# Substitutions in a minibinder against a LytTR-type domain

The target is an HTH LytTR-type domain-containing protein from Spirosomataceae, and the sequence used here may be one domain of it.

Target sequence: MKKIRIGGHLFAQPKKLLRLEADVNYTHIYYKDGRYVYVATTLGKLESRLKEHGFYRVDRGTVVNVDSIKSYRKVGSCLKAKLSNDLEVNVSKRRVKAFLELSSALAS

Starting minibinder, 87 residues: MKEEVRRIIQEVHARYEVRSRAFHEGATAELVRRVAMVFDPYNELVLEVEPDGIASILFATESGLLVRGVWDEATGEVRSVEAEPLQ

Predicted starting complex, target first:
Amino acid sequence: MKKIRIGGHLFAQPKKLLRLEADVNYTHIYYKDGRYVYVATTLGKLESRLKEHGFYRVDRGTVVNVDSIKSYRKVGSCLKAKLSNDLEVNVSKRRVKAFLELSSALAS
Amino acid sequence: MKEEVRRIIQEVHARYEVRSRAFHEGATAELVRRVAMVFDPYNELVLEVEPDGIASILFATESGLLVRGVWDEATGEVRSVEAEPLQ
């Protein structure tokens, strides 16, 4: 059972996390089961710890668990990705190419 | 100090009626900011809300206390505030 440190003495299993949202030097962490955590750890640090656990940074302030992406649709030069809880997140223009490559690999 | 934490939780909860996730995030940020201003936490501050709606905040002060407040997110009822010396 793999765990990463998310803040203080709190650890999380990556597979239980849905998405992370930046708030300056703090991060909102949303679990698949509805649990919510708010920590004084930057999104960038958490992204680094989650990099090998199937998470992708879709824009400046948002990291999502790729296993929770249901679908996506094109909106202008960006994408809207729908998560398993039906929440939509924006995939910024400069991240679209890498997102599509990742999404294509997962579909295989 | 326990009373100050209780008061902060109660005041933030009374100001914000949580109707959506975005509104909840605003209340969380204000609570954390007020705790940071009053207690100047030495280390990492953690706020957490369980699926059943029980919320907690955990932080350490520079004076060497570990403080934990627990409340019901739906009602704003503070269940406990404990402060213990760090090891």

The site centers on a target strand that includes R35, Y36, V37, Y38 and V39, with the target's Y26 nearby. The binder's first strand pairs with it through backbone hydrogen bonds, while the binder's second helix lies over the tyrosines.

Nothing here is measured in an assay: all structures and effects on binding are computed. Each mutant makes one binder substitution in the baseline, the best design so far.

## 1. V49→Y

Problem: Is predicted binding stronger or weaker with V49→Y?

Solution: Weaker. In the binder's first strand, V49 lies against target Y36 and shares a backbone hydrogen bond with it. The mutant cannot be placed reliably on the target, perhaps because a second large ring crowds the paired strands.

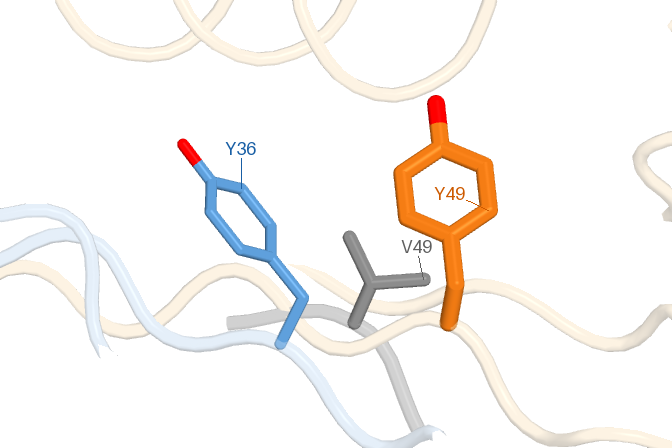
V49→Y beside target Y36, with the old side chain gray, the new one orange and the target residue blue. Here and below, any dashes link polar atoms that lie close in one sampled model; a bond that most other predictions lack is treated as absent in the text.

## 2. V32→L

Problem: After V32→L, how well is the binder expected to bind?

Solution: Probably less well. V32, on the binder's second helix, nestles against target Y26 and Y38. With leucine, the binding arrangement becomes uncertain. Both side chains are hydrophobic, so the likely difficulty is size or shape.

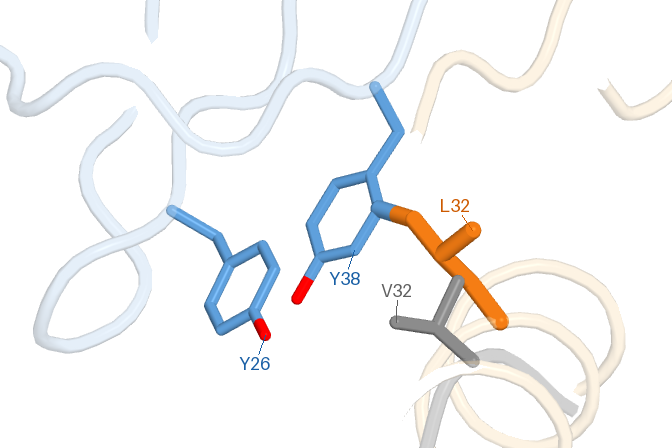
V32→L with target Y26 and Y38.

## 3. E44→D

Problem: Does E44→D damage the interface?

Solution: No, predicted binding holds. Binder loop residue E44 only grazes target G8, whereas aspartate rests against target G7 and G8. The shorter side chain keeps the charge, and its added contact brings no clear benefit. The baseline keeps E44.

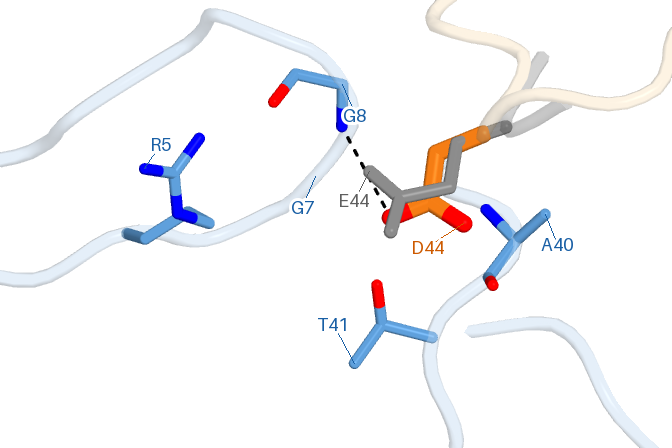
E44→D with target R5, G7, G8, A40 and T41.

## 4. L45→Y

Problem: Which word fits the modelled binding of L45→Y, stronger or weaker?

Solution: Weaker. L45, in the loop before the binder's first strand, brushes target Y38, V39 and A40. The mutant has no dependable placement, which suggests that even this lightly engaged position may lack room for an aromatic ring.

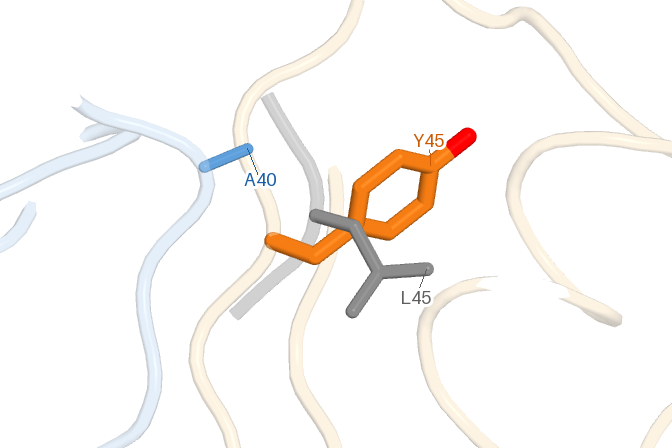
L45→Y near target A40.

## 5. A60→P

Problem: How well is the A60→P mutant predicted to bind?

Solution: Probably better than before. Neither residue at this position in the binder's second strand makes steady contact with the target, so contacts do not explain the gain. Proline restricts the backbone and may favor a useful local shape. The mutant becomes the baseline.

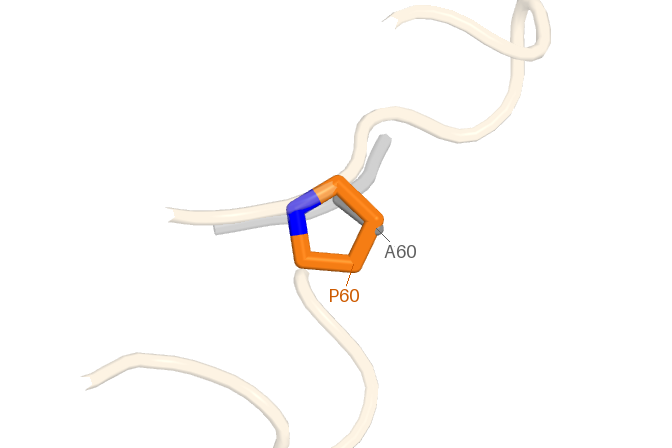
A60→P, with no target residue close enough to draw.

## 6. P51→D

Problem: Does P51→D harm the interface?

Solution: Yes, predicted binding suffers greatly. P51, just past the binder's first strand, leans on target D33 and R35. No trustworthy complex emerges with aspartate, which may loosen the loop or be repelled by the target's D33.

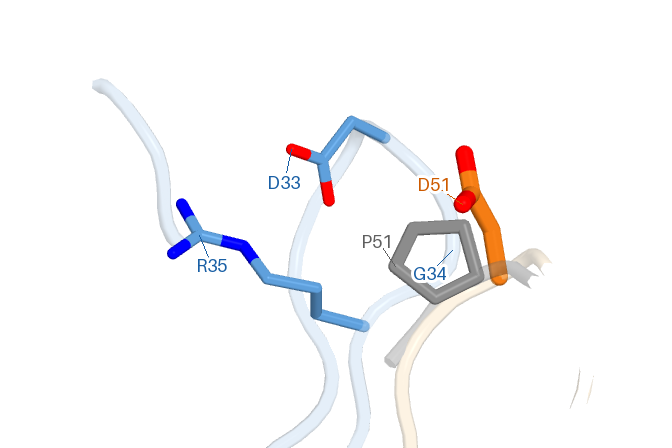
P51→D with target D33, G34 and R35.

## 7. A29→M

Problem: Does A29→M make computed binding stronger or weaker?

Solution: Weaker. A29, on the binder's second helix, skims target D23 and Y38, while methionine finds no lasting contact. Binder P51 gains a contact with target G34, but binder E25 loses its hydrogen bond to target Y30. The longer side chain may disturb how the helix sits.

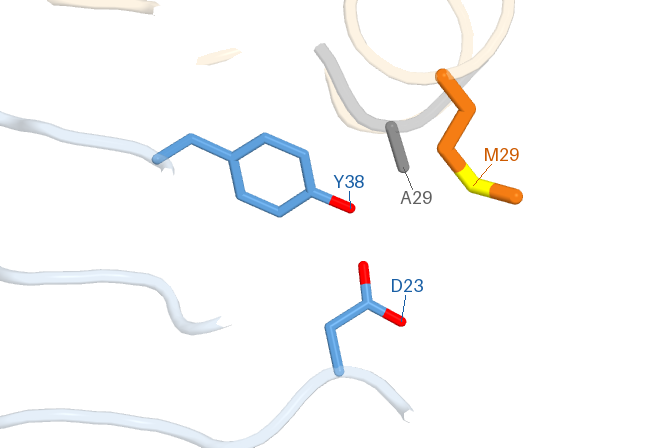
A29→M with target D23 and Y38.

## 8. L47→Y

Problem: After L47→Y, how good is the expected binding?

Solution: Probably poorer than the baseline's. L47, in the binder's first strand, touches target Y36 and forms a backbone hydrogen bond with target Y38. The mutant's position on the target is unresolved. A rigid ring may fit among these tyrosines less easily than leucine does.

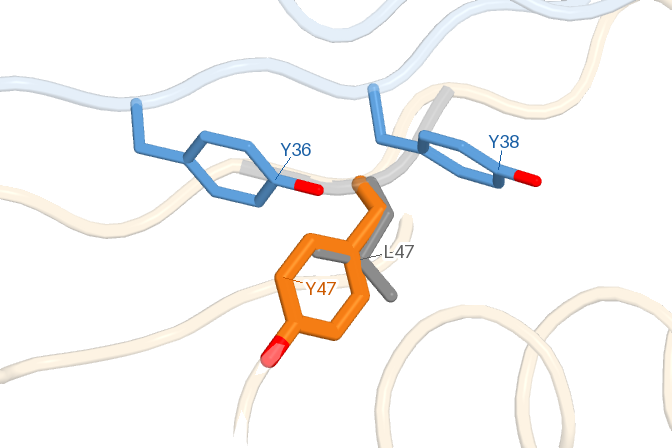
L47→Y with target Y36 and Y38.

## 9. T28→R

Problem: Can you tell whether T28→R damages the interface?

Solution: It is predicted to benefit binding. T28, on the binder's second helix, contacts target Y36 and Y38, and arginine keeps only the first of these. The contacts alone do not explain the gain, though arginine's flat, charged tip may suit an aromatic neighbor. R28 joins P60 in the baseline.

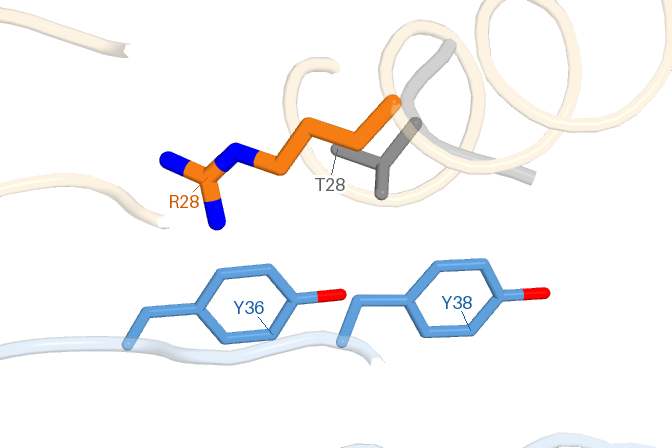
T28→R with target Y36 and Y38.

## 10. R28→K

Problem: Pick the word for predicted binding after R28→K: stronger or weaker?

Solution: Weaker. Lysine meets target Y36 as arginine does, but binder A29 loses contact with target Y38, and binder E48 with target L10. Positive charge alone seems insufficient, and arginine's reach or shape may matter. R28 stays.

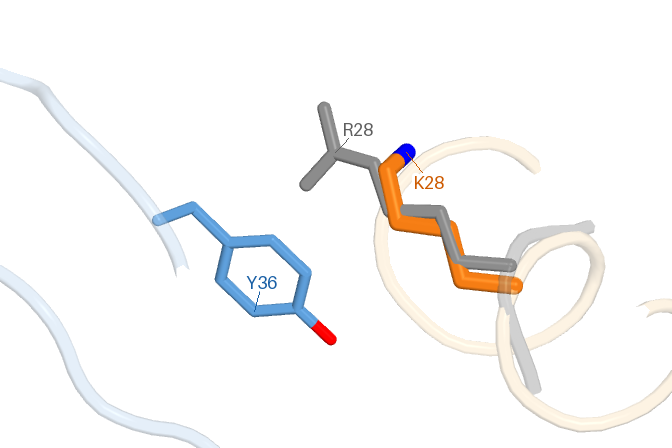
R28→K beside target Y36.

## 11. Y42→E

Problem: With Y42→E, how well does the binder bind in the prediction?

Solution: Probably about as well as before. Neither side chain steadily engages the target from this binder loop. Elsewhere, binder E50 loses its salt bridge to target R35 and binder P51 parts from target D33, apparently at little cost. The baseline keeps Y42.

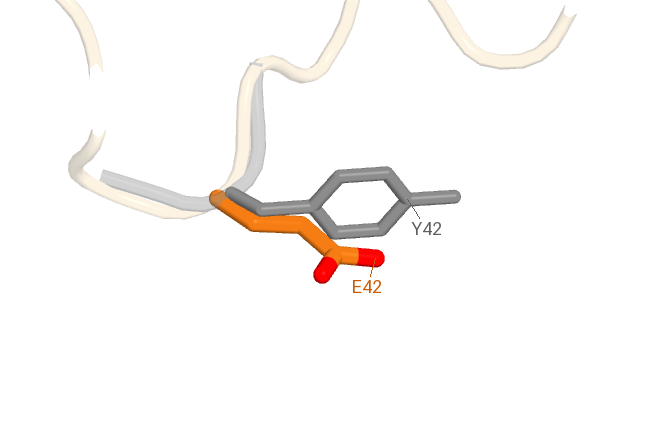
Y42→E, with no target residue near enough to show.

## 12. E50→D

Problem: Is the interface damaged by E50→D?

Solution: No, binding is expected to hold. E50, in the binder's first strand, forms a salt bridge with target R35, while the shorter aspartate has no steady partner. The bridge seems dispensable, perhaps because binder E48 can pair with the same arginine. The baseline keeps E50.

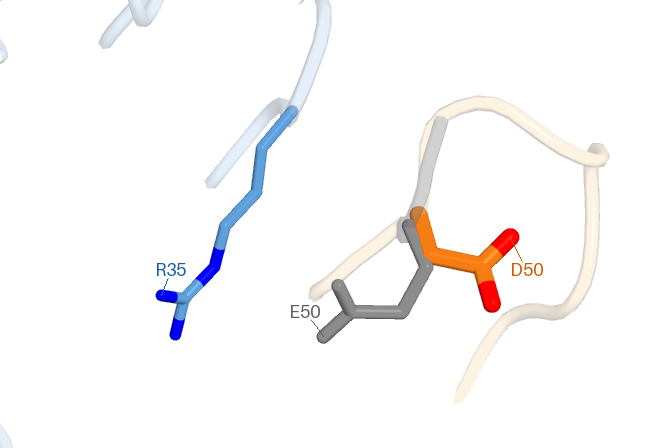
E50→D beside target R35.

## 13. W71→F

Problem: Is the W71→F mutant's modelled binding stronger or weaker?

Solution: Neither; about equal. Both rings, in the binder's third strand, lack regular contact with the target. Binder P51 trades target D33 for G34, and binder L47 loses touch with target Y36, with no clear net effect. The baseline keeps W71.

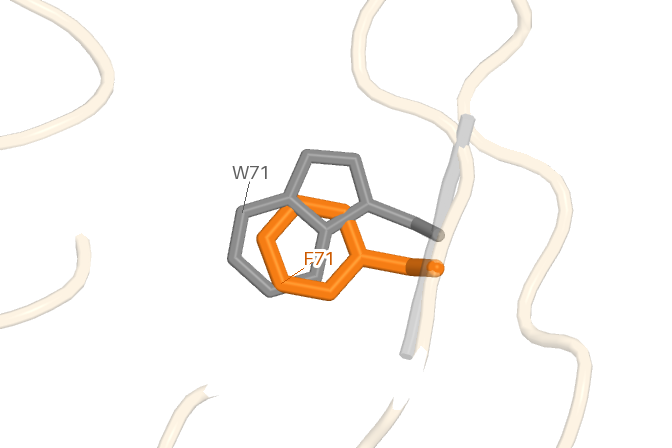
W71→F, with no target residue within drawing range.

## 14. A36→G

Problem: After A36→G, how well is the binder predicted to bind?

Solution: Probably better. Binder loop residue A36 lightly touches target Y26. Glycine has no steady contact, and the binder shifts on the target. Binder R19 now meets target Y36, while binder R21 forms a salt bridge with target D23 and lies against target Y26.

In exchange, binder E25 loses its hydrogen bond to target Y30, and binder R28 and A29 leave target Y36 and Y38, respectively. Glycine's backbone freedom may let the helix settle more favorably. G36 enters the baseline.

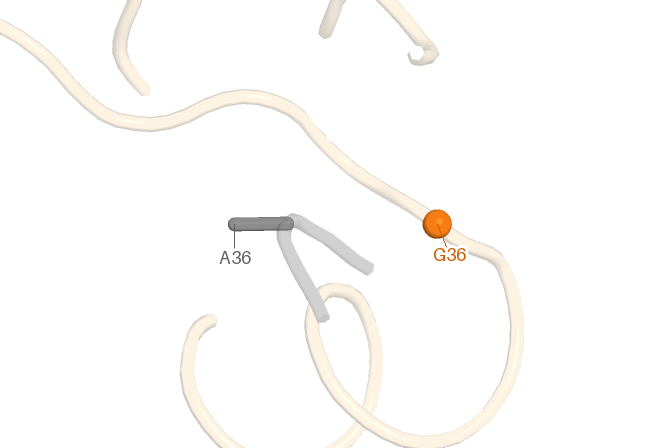
A36→G, with the old binder laid onto the new pose and no target residue close enough to draw.

## 15. E25→P

Problem: Would you expect E25→P to damage the interface?

Solution: Yes, predicted binding falls sharply. In the current baseline, binder E25 rests against target Y26 and hydrogen-bonds to it. The mutant yields no reliable bound arrangement. Proline's side chain cannot form that bond, and its ring may also distort the second helix.

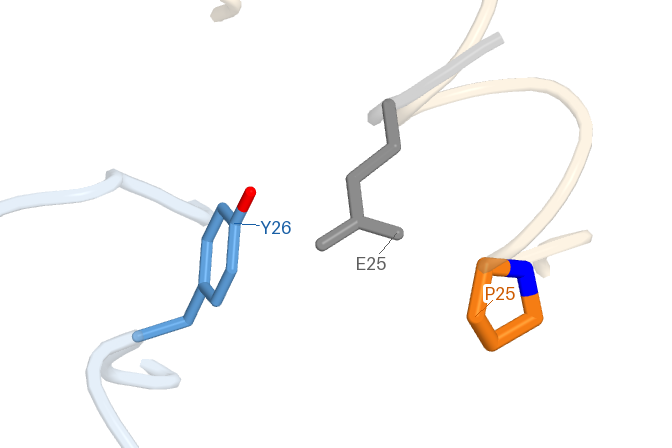
E25→P beside target Y26, with the mutant laid onto the earlier design's pose.

## 16. R21→L

Problem: Stronger or weaker: which describes computed binding with R21→L?

Solution: Much weaker. R21, on the binder's second helix, makes a salt bridge with target D23 and contacts target V24 and Y26. Where the mutant sits is uncertain. Leucine offers hydrophobic surface but less reach and no charge, so losing the salt bridge is a plausible cause.

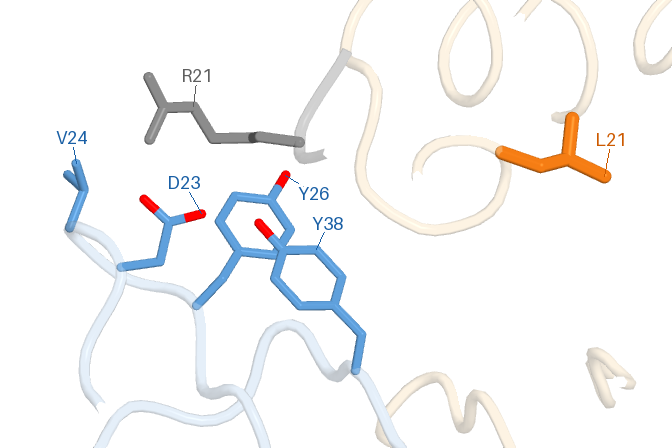
R21→L with target D23, V24, Y26 and Y38, the mutant laid onto the earlier design's pose.

## The final design

The best design carries A60→P, T28→R and A36→G. Its predicted binding is far better than the starting design's, and its interface is modelled with confidence.

Final sequence: MKEEVRRIIQEVHARYEVRSRAFHEGARAELVRRVGMVFDPYNELVLEVEPDGIASILFPTESGLLVRGVWDEATGEVRSVEAEPLQ

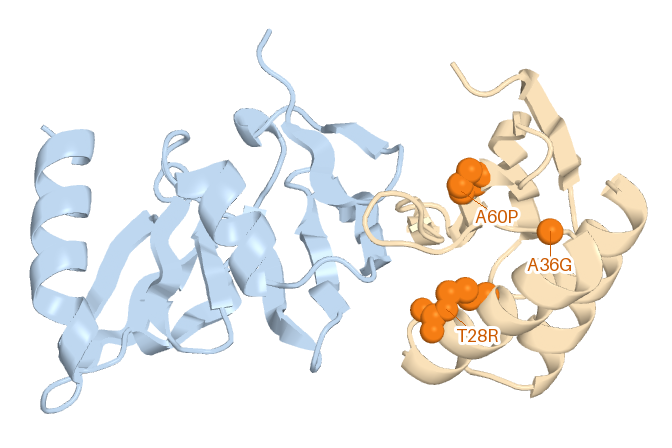
The whole final complex, with the target pale blue, the binder pale orange and the side chains that differ from the start as orange spheres.

## What this target wants from a binder

The predictions favor a binder strand that pairs with the target's backbone, L47 with target Y38 and V49 with target Y36. Aliphatic side chains suit these positions and binder position 45, and tyrosine does worse at all three. Just beyond the strand, binder P51 is strongly preferred to aspartate. Binder E48 and E50 complement target R35, although the bridge from E50 appears optional.

On the binder's second helix, the predictions favor arginine at 21 for target D23 and glutamate at 25 for target Y26. Leucine at 21 and proline at 25 are especially costly. Arginine at binder position 28 beats threonine and lysine, and ends up hydrogen-bonded to target Y26 as well. Enlarging binder A29 to methionine or V32 to leucine is disfavored, at least before the binder shifts.

In the final model, binder N43, L58, P60, L66 and L86 also gather around target H9, while binder E44 hydrogen-bonds to target G8, A40 and T41, though no mutant probes these contacts in that arrangement. Backbone shape seems to count too: the predictions favor proline at binder position 60 and glycine at 36, even though neither steadily touches the target when first introduced.